Student: What is the target?

Tutor: It is a Roadblock/LAMTOR2 domain-containing protein from Mucoromycotina fungi. The site comprises a beta strand, neighbouring loops and a little helix.

Student: The target sequence is: MLKPKVISQVLAQVTTGTVTAAILMNSSGSLLAFSAATDEEATTYAAIAANIWTGYSRAGDTVAEKAITTNNAYNKHDLVGKGQLNTIIVDCENGTLLITPISHMLLCLVGNPESNLGILIAKLQALRRHLSDPLEKVSEYSF

The starting 63-residue minibinder is: DDTIELTLNVGGRRFEVTLEPNDVKTFSFRSQEPGDDNEYDVTVELIQNSDGTLTLRIRIRKR

Here is the predicted structure of the unmutated complex.
Amino acid sequence: MLKPKVISQVLAQVTTGTVTAAILMNSSGSLLAFSAATDEEATTYAAIAANIWTGYSRAGDTVAEKAITTNNAYNKHDLVGKGQLNTIIVDCENGTLLITPISHMLLCLVGNPESNLGILIAKLQALRRHLSDPLEKVSEYSF
Amino acid sequence: DDTIELTLNVGGRRFEVTLEPNDVKTFSFRSQEPGDDNEYDVTVELIQNSDGTLTLRIRIRKR
């Protein structure tokens, strides 16, 4: 069984420079693994990212708090094989939040105001590539 | 039928937006939240990725 500590070590490889947090969570916003300044910060970002991704609005005082509600039943159409939402980017003056699905989970990356969006996207994609296979194996064994 | 409908709640204001791939829409408004006198520019962009999936970018800036 892949352990959260190992996943957190992989996440920590991208939380350098302007990247302040990398967080793995389930679709409800429950924290699975993270690299962030504090547990409280990671929990807050996880809740925000899950709410944004599922399309339900939640008020709070974080990067995305005043920002958005998205509808992840998005466009009310079955976009089978096409037009699927892969990434949400919330770009605010006090930071940038990236959210993408991985396996049956959500991956979130947070950058400070000086972060470069291209670098954030590249780091997010690198995490997705590195974690995709290990996380699929965990999903298979959880039952 | 590659449109996305979304609801934004920014500065106490609710916006309903419909986007086609590669659309960019900008909204400007004054906050309705108590104690917040800021004006905001919100840009919403739906980007079609090379693999056919979509990226939704929401940019929020104070004026």

How do they meet?

Tutor: The binder's fifth strand pairs through backbone hydrogen bonds with the target's Gly83 to Glu93, while its first strand lies beside a target loop. All structures and outcomes here are model predictions, untested by experiment. Each variant is compared with the reference, the best design so far.

Student: What does L8P+G52F+L56M do?

Tutor: Predicted binding is much weaker, so the reference stays. Binder Phe52 and Met56 reach target Lys82 and Tyr56, respectively, but the pose shifts and Pro8 loses leucine's faint contacts. Proline lacks a backbone NH and may disrupt the first strand.

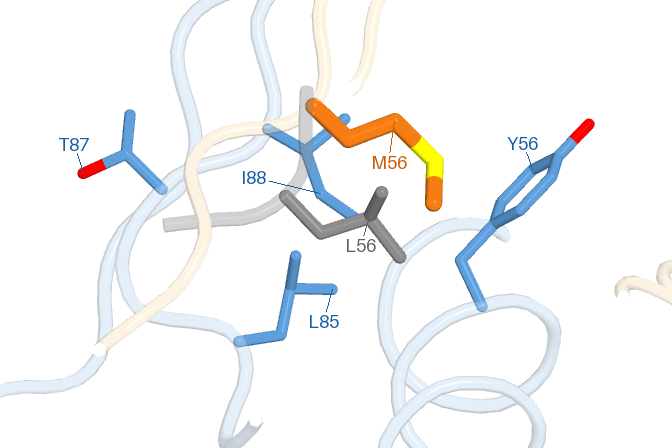
L56M near target Tyr56, Leu85, Thr87 and Ile88, with the old binder overlaid on the new pose (old side chain gray, new orange, target residues blue). Only one of the repeated predictions is pictured each time, with dashes for its possible hydrogen bonds; the discussion ignores those that don't recur across predictions.

Student: And T3V+E5R+G52A?

Tutor: It is predicted to be harmless, but is not adopted. Binder position 5 loses its salt bridge to target Lys76, position 52 loses its backbone bond to target Gly83, and Val3 only grazes the target. Neither lost bond seems essential.

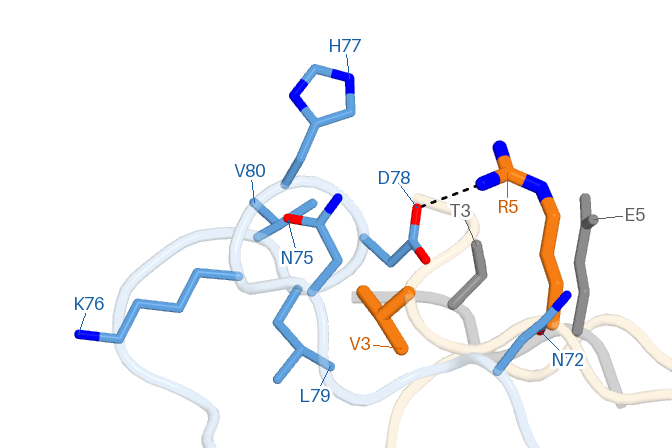
E5R and T3V near target Asn75, Lys76, Asp78 and Leu79.

Student: How does N49A+R61P fare?

Tutor: It is predicted to be very damaging and is dropped. Binder Asn49 only brushed the target, but Arg61 formed a salt bridge and hydrogen bond with target Asp91. Pro61 makes neither, and binder Arg59 and Ile60 also lose contacts, suggesting that the strand's end loosens.

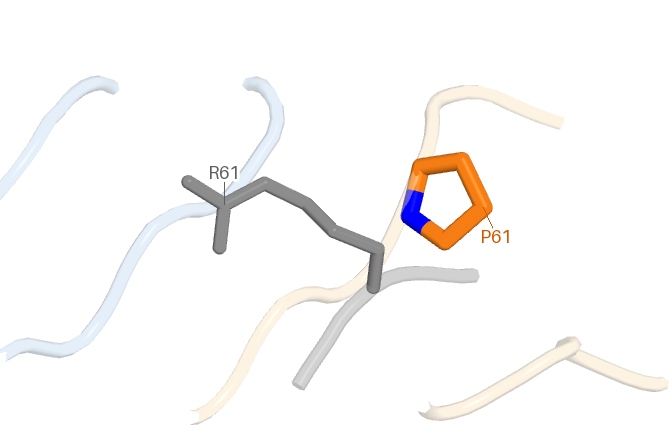
R61P, with the old binder overlaid on the new pose and no target residue close enough to draw.

Student: What about D1A+N9H?

Tutor: Predicted binding is about the same, and the reference stays. The binder's first residue gives up only glancing contacts, while His9 settles against target Thr69 without evident benefit.

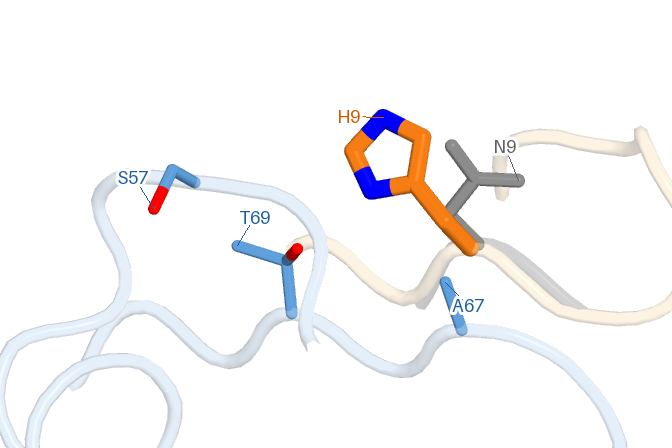
N9H near target Ser57, Ala67 and Thr69.

Student: What happens with R57F+R61K?

Tutor: The pair is predicted to be tolerated, without replacing the reference. Both binder arginines had salt bridges to target Asp91. Phe57 now lies against target Ile89 and Asp91, and Lys61 just skims target Glu93. In the shifted pose, binder Arg59 bridges to Asp91, which may compensate.

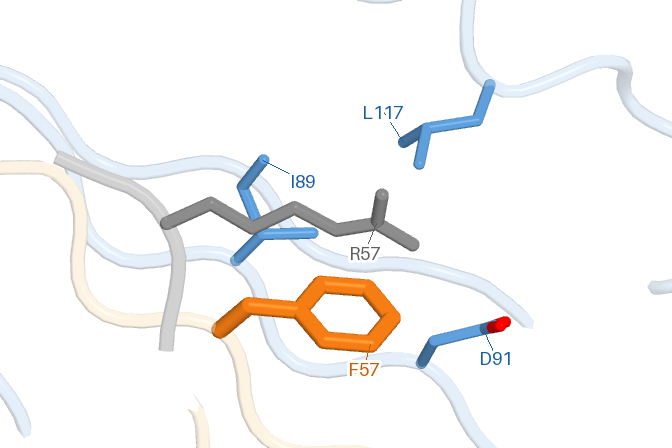
R57F near target Ile89, Asp91 and Leu117.

Student: And I58T+R61Y+K62N?

Tutor: Predicted binding is weaker, so it is discarded. Binder Thr58 keeps its backbone bonds but loses target Ile68. Binder Tyr61 and Asn62 give up polar bonds to target Asp91 and Glu93. Removing two positive charges beside these acids plausibly contributes.

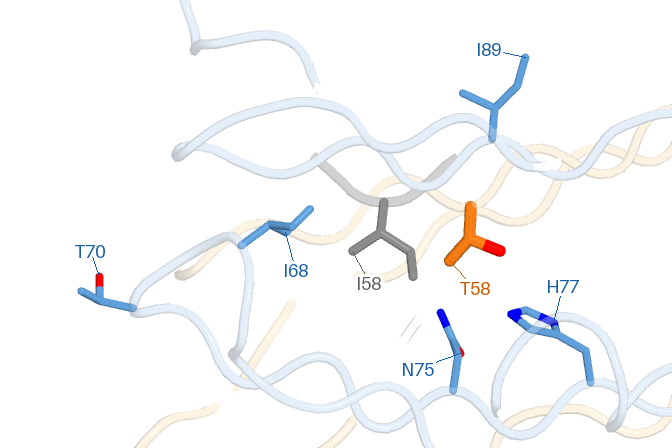
I58T near target Ile68, Thr70 and Ile89.

Student: What comes of I4E+L8M?

Tutor: It is predicted to be very harmful and is not kept. In a shifted pose, binder Glu4 meets target Lys82 and Met8 meets target Leu79, where the old residues made only faint contacts. These gains don't explain the result; replacing hydrophobic Ile4 with a charge might disturb the binder's fold.

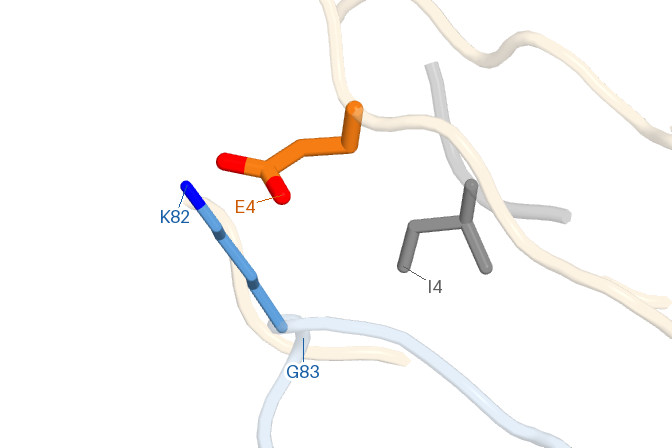
I4E near target Lys82 and Gly83, with the old binder overlaid on the new pose.

Student: How about L8R+D36Y+L54E?

Tutor: Predicted binding is far weaker, with a different pose, and the reference stands. Binder Arg8 and Tyr36 make no lasting contact. Glu54 loses leucine's contact with target Leu85 and its backbone bond to target Thr87. A charge probably suits that hydrophobic spot poorly, though Arg8 may share the blame.

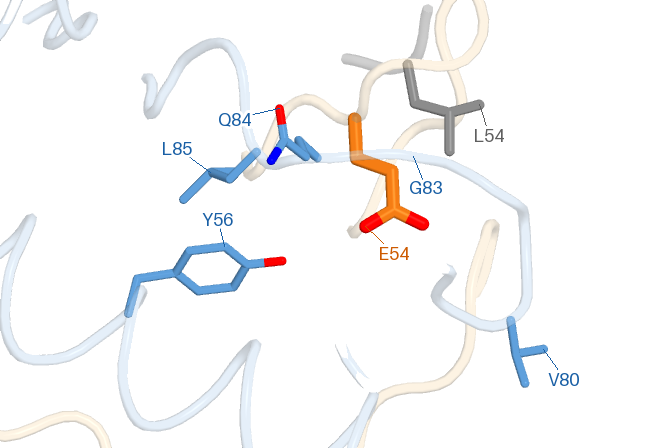
L54E near target Val80, Gly83, Gln84 and Leu85.

Student: What does T53Y+I60F do?

Tutor: It is predicted to be harmful and is left behind. Binder Tyr53 adds contact with target Gln84, and Phe60 with target Val90, but binder Leu54 loses its backbone bond to target Thr87. The bulky rings may nudge the strands out of alignment.

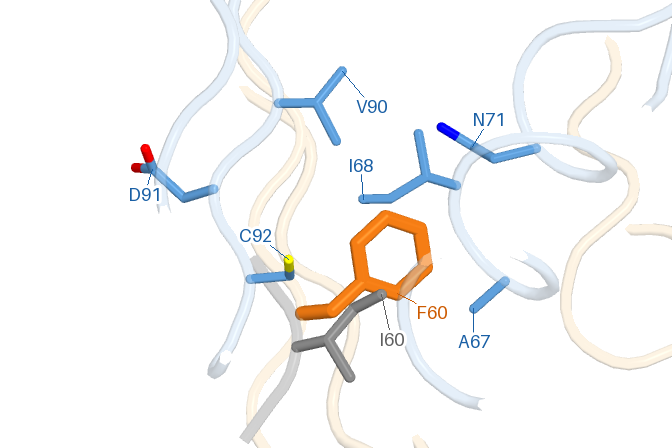
I60F near target Val90, Asp91 and Cys92.

Student: And E5F+T55V+I58L?

Tutor: Weaker binding is predicted, so the reference holds. Binder Val55 preserves threonine's contacts, but Phe5 loses the bridge to target Lys76, Leu58 loses target Ile68, and Thr53 leaves target Asn86. Both replacements of binder Ile58 accompany setbacks, hinting that its shape matters.

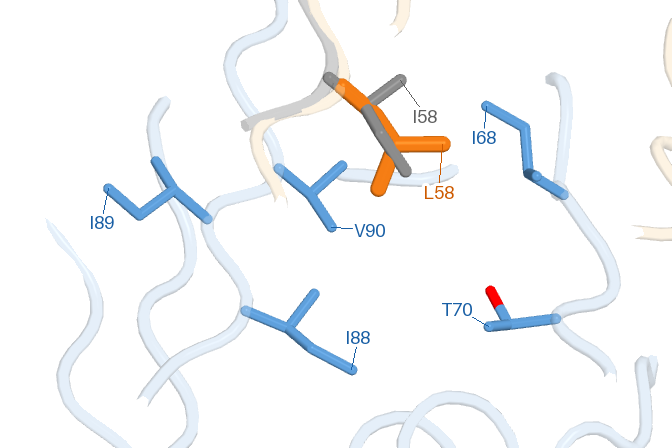
I58L near target Ile68, Ile88, Ile89 and Val90.

Student: What about E5Q+R57K+R61A?

Tutor: This is predicted to be damaging and is set aside. Binder Gln5 no longer bridges to target Lys76, Lys57 retains only target Ile89, and Ala61 loses contact. No replacement bridge to target Asp91 appears this time, which may explain the cost.

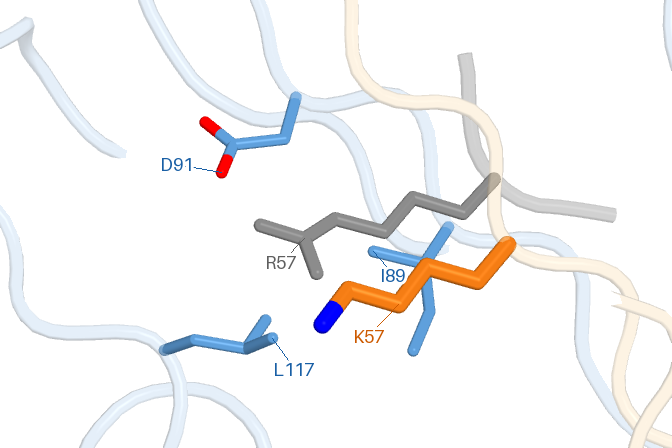
R57K near target Ile89, Asp91 and Leu117.

Student: How does T7V+Q32R+Q48R fare?

Tutor: Predicted binding hardly changes, and neither does the reference. As the pose shifts, binder position 7 switches its backbone bond from target Thr69 to Val80. Binder positions 32 and 48 remain without stable contacts.

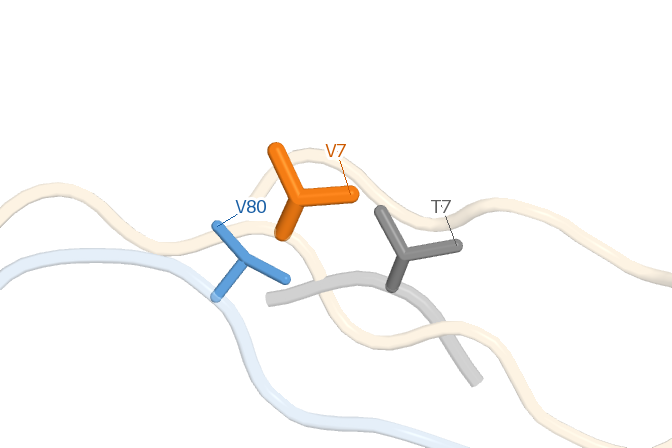
T7V near target Val80, with the old binder overlaid on the new pose.

Student: And E5Y+T7Q?

Tutor: It is predicted to be harmless, though not carried forward. The binder trades its salt bridge to target Lys76 and backbone bond to target Thr69 for light loop contacts, so both bonds look dispensable.

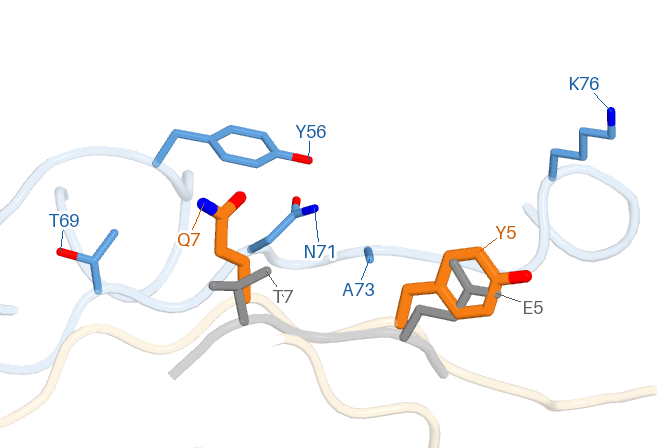
T7Q and E5Y near target Thr69, Asn71, Ala73 and Lys76.

Student: What happens with I4L+R57Y?

Tutor: The pair is predicted to be advantageous and becomes the reference. Binder Ile4 only grazed target Leu85; in the shifted pose, Leu4 nestles against target His77 and Leu79. Binder Tyr57 keeps arginine's contacts with target Ile89 and Leu117, and hydrogen-bonds to Asp91 in place of the salt bridge. A ring bearing a hydroxyl seems suited to this mixed surface, though either mutation could supply the gain.

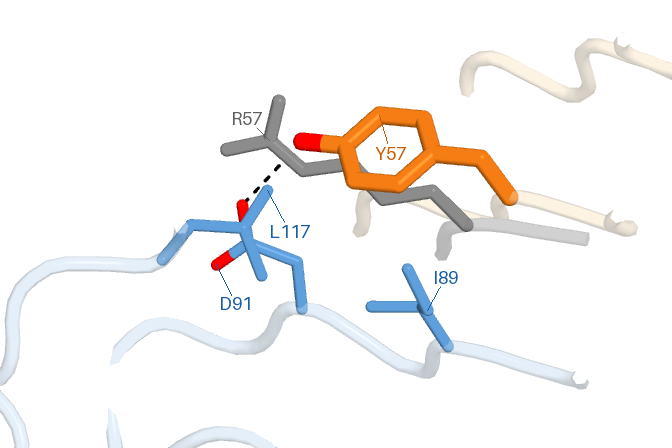
R57Y near target Ile89, Asp91 and Leu117.

Student: What about L4K+L54F+R59I?

Tutor: Predicted binding is weaker, so it is dropped. Binder Lys4 leaves target His77 and Leu79 to hydrogen-bond with the Gly83 backbone. Binder Phe54 loses target Leu79 and Leu85, and Ile59 scarcely reaches target Asp91. The lost hydrophobic packing is a likely cause.

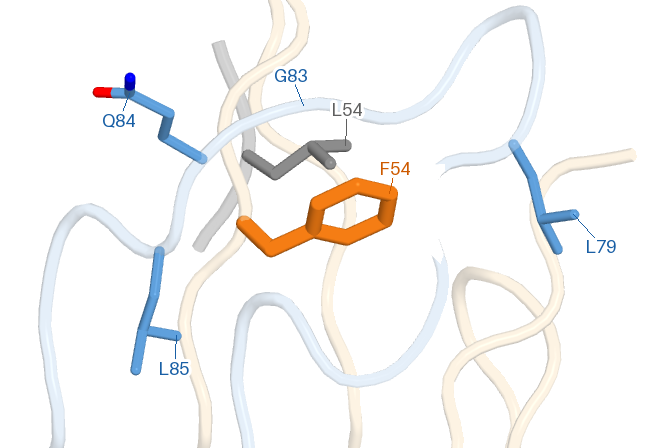
L54F near target Leu79, Gly83, Gln84 and Leu85.

Student: And L4I+E33Y?

Tutor: It is predicted to be severely damaging, and the reference stays. Binder Ile4 exchanges target His77 and Leu79 for Gly83, while Tyr33 newly touches target Thr69 and hydrogen-bonds to Thr70. Leucine's shape may fit better, or the new tyrosine may pull the pose away.

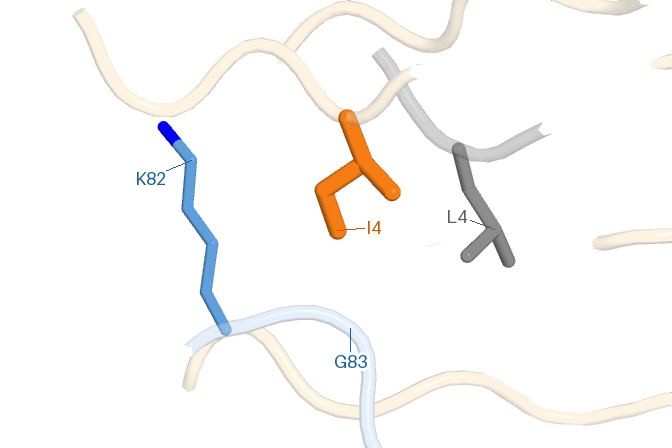
L4I near target Lys82 and Gly83, with the old binder overlaid on the new pose.

Student: What does R59K+I60L+K62R do?

Tutor: Predicted binding is stronger, making this the new reference. Binder Lys59 and Leu60 preserve the contacts with target Asp91, Asn71 and Cys92. Binder Arg62 keeps its backbone bond to target Glu93 and adds a salt bridge. Arginine's broad charged tip may account for the gain, but it is not isolated.

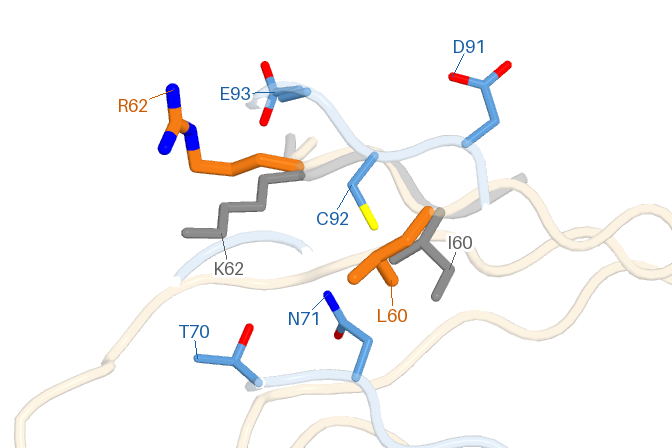
I60L and K62R near target Asn71, Asp91, Cys92 and Glu93.

Student: How about V10I+L54V+R62K?

Tutor: It is predicted to be harmful and is not kept. Binder position 10 moves from target Asn71 to Ile68. The shorter Val54 loses target Leu79, Gly83 and the Thr87 backbone bond, while Lys62 gives up the bridge to target Glu93. Binder Asp2 also leaves the target loop. Any of these losses could contribute.

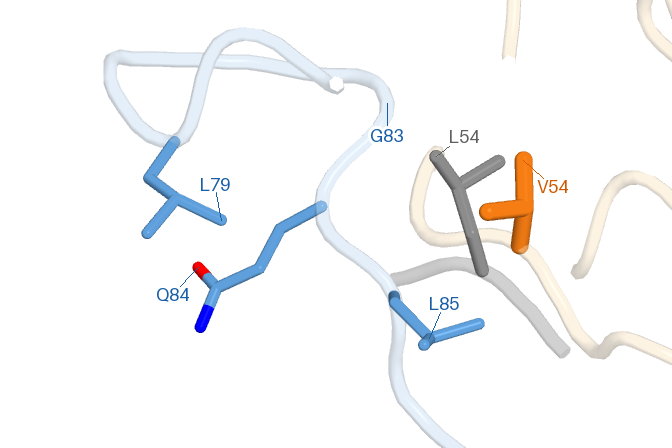
L54V near target Leu79, Gly83, Gln84 and Leu85.

Student: Which design is best overall?

Tutor: The one carrying I4L+R57Y+R59K+I60L+K62R, which has a confidently modelled interface and stronger predicted binding than the start. Its sequence is: DDTLELTLNVGGRRFEVTLEPNDVKTFSFRSQEPGDDNEYDVTVELIQNSDGTLTLYIKLRRR

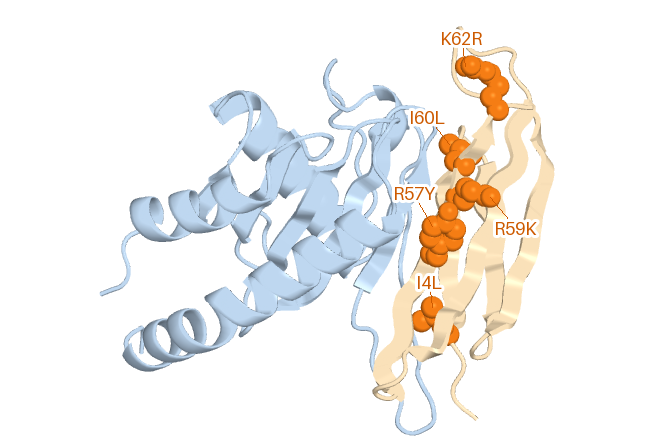
The final complex, with the target pale blue, the binder pale orange and side chains that differ from the start as orange spheres.

Student: What does this target want from a binder?

Tutor: The predictions favor a strand, binder positions 54 to 62, hydrogen-bonded along the target's Gln84 to Glu93. In the binder, they favor leucines at 4 and 54 against target Leu79, tyrosine at 57 across target Ile89, Asp91 and Leu117, isoleucine at 58, and an aliphatic residue at 60 beside target Cys92. Positive side chains at 59, 61 and 62 suit the target's acidic Asp91 and Glu93, while binder positions 5 and 7 accept some variety.

They disfavor proline in the binder's contact strands, charges at 4 or 54, uncharged residues at 61, and replacing binder Leu8, although it makes little contact. Because the mutations come in groups, each preference remains an inference.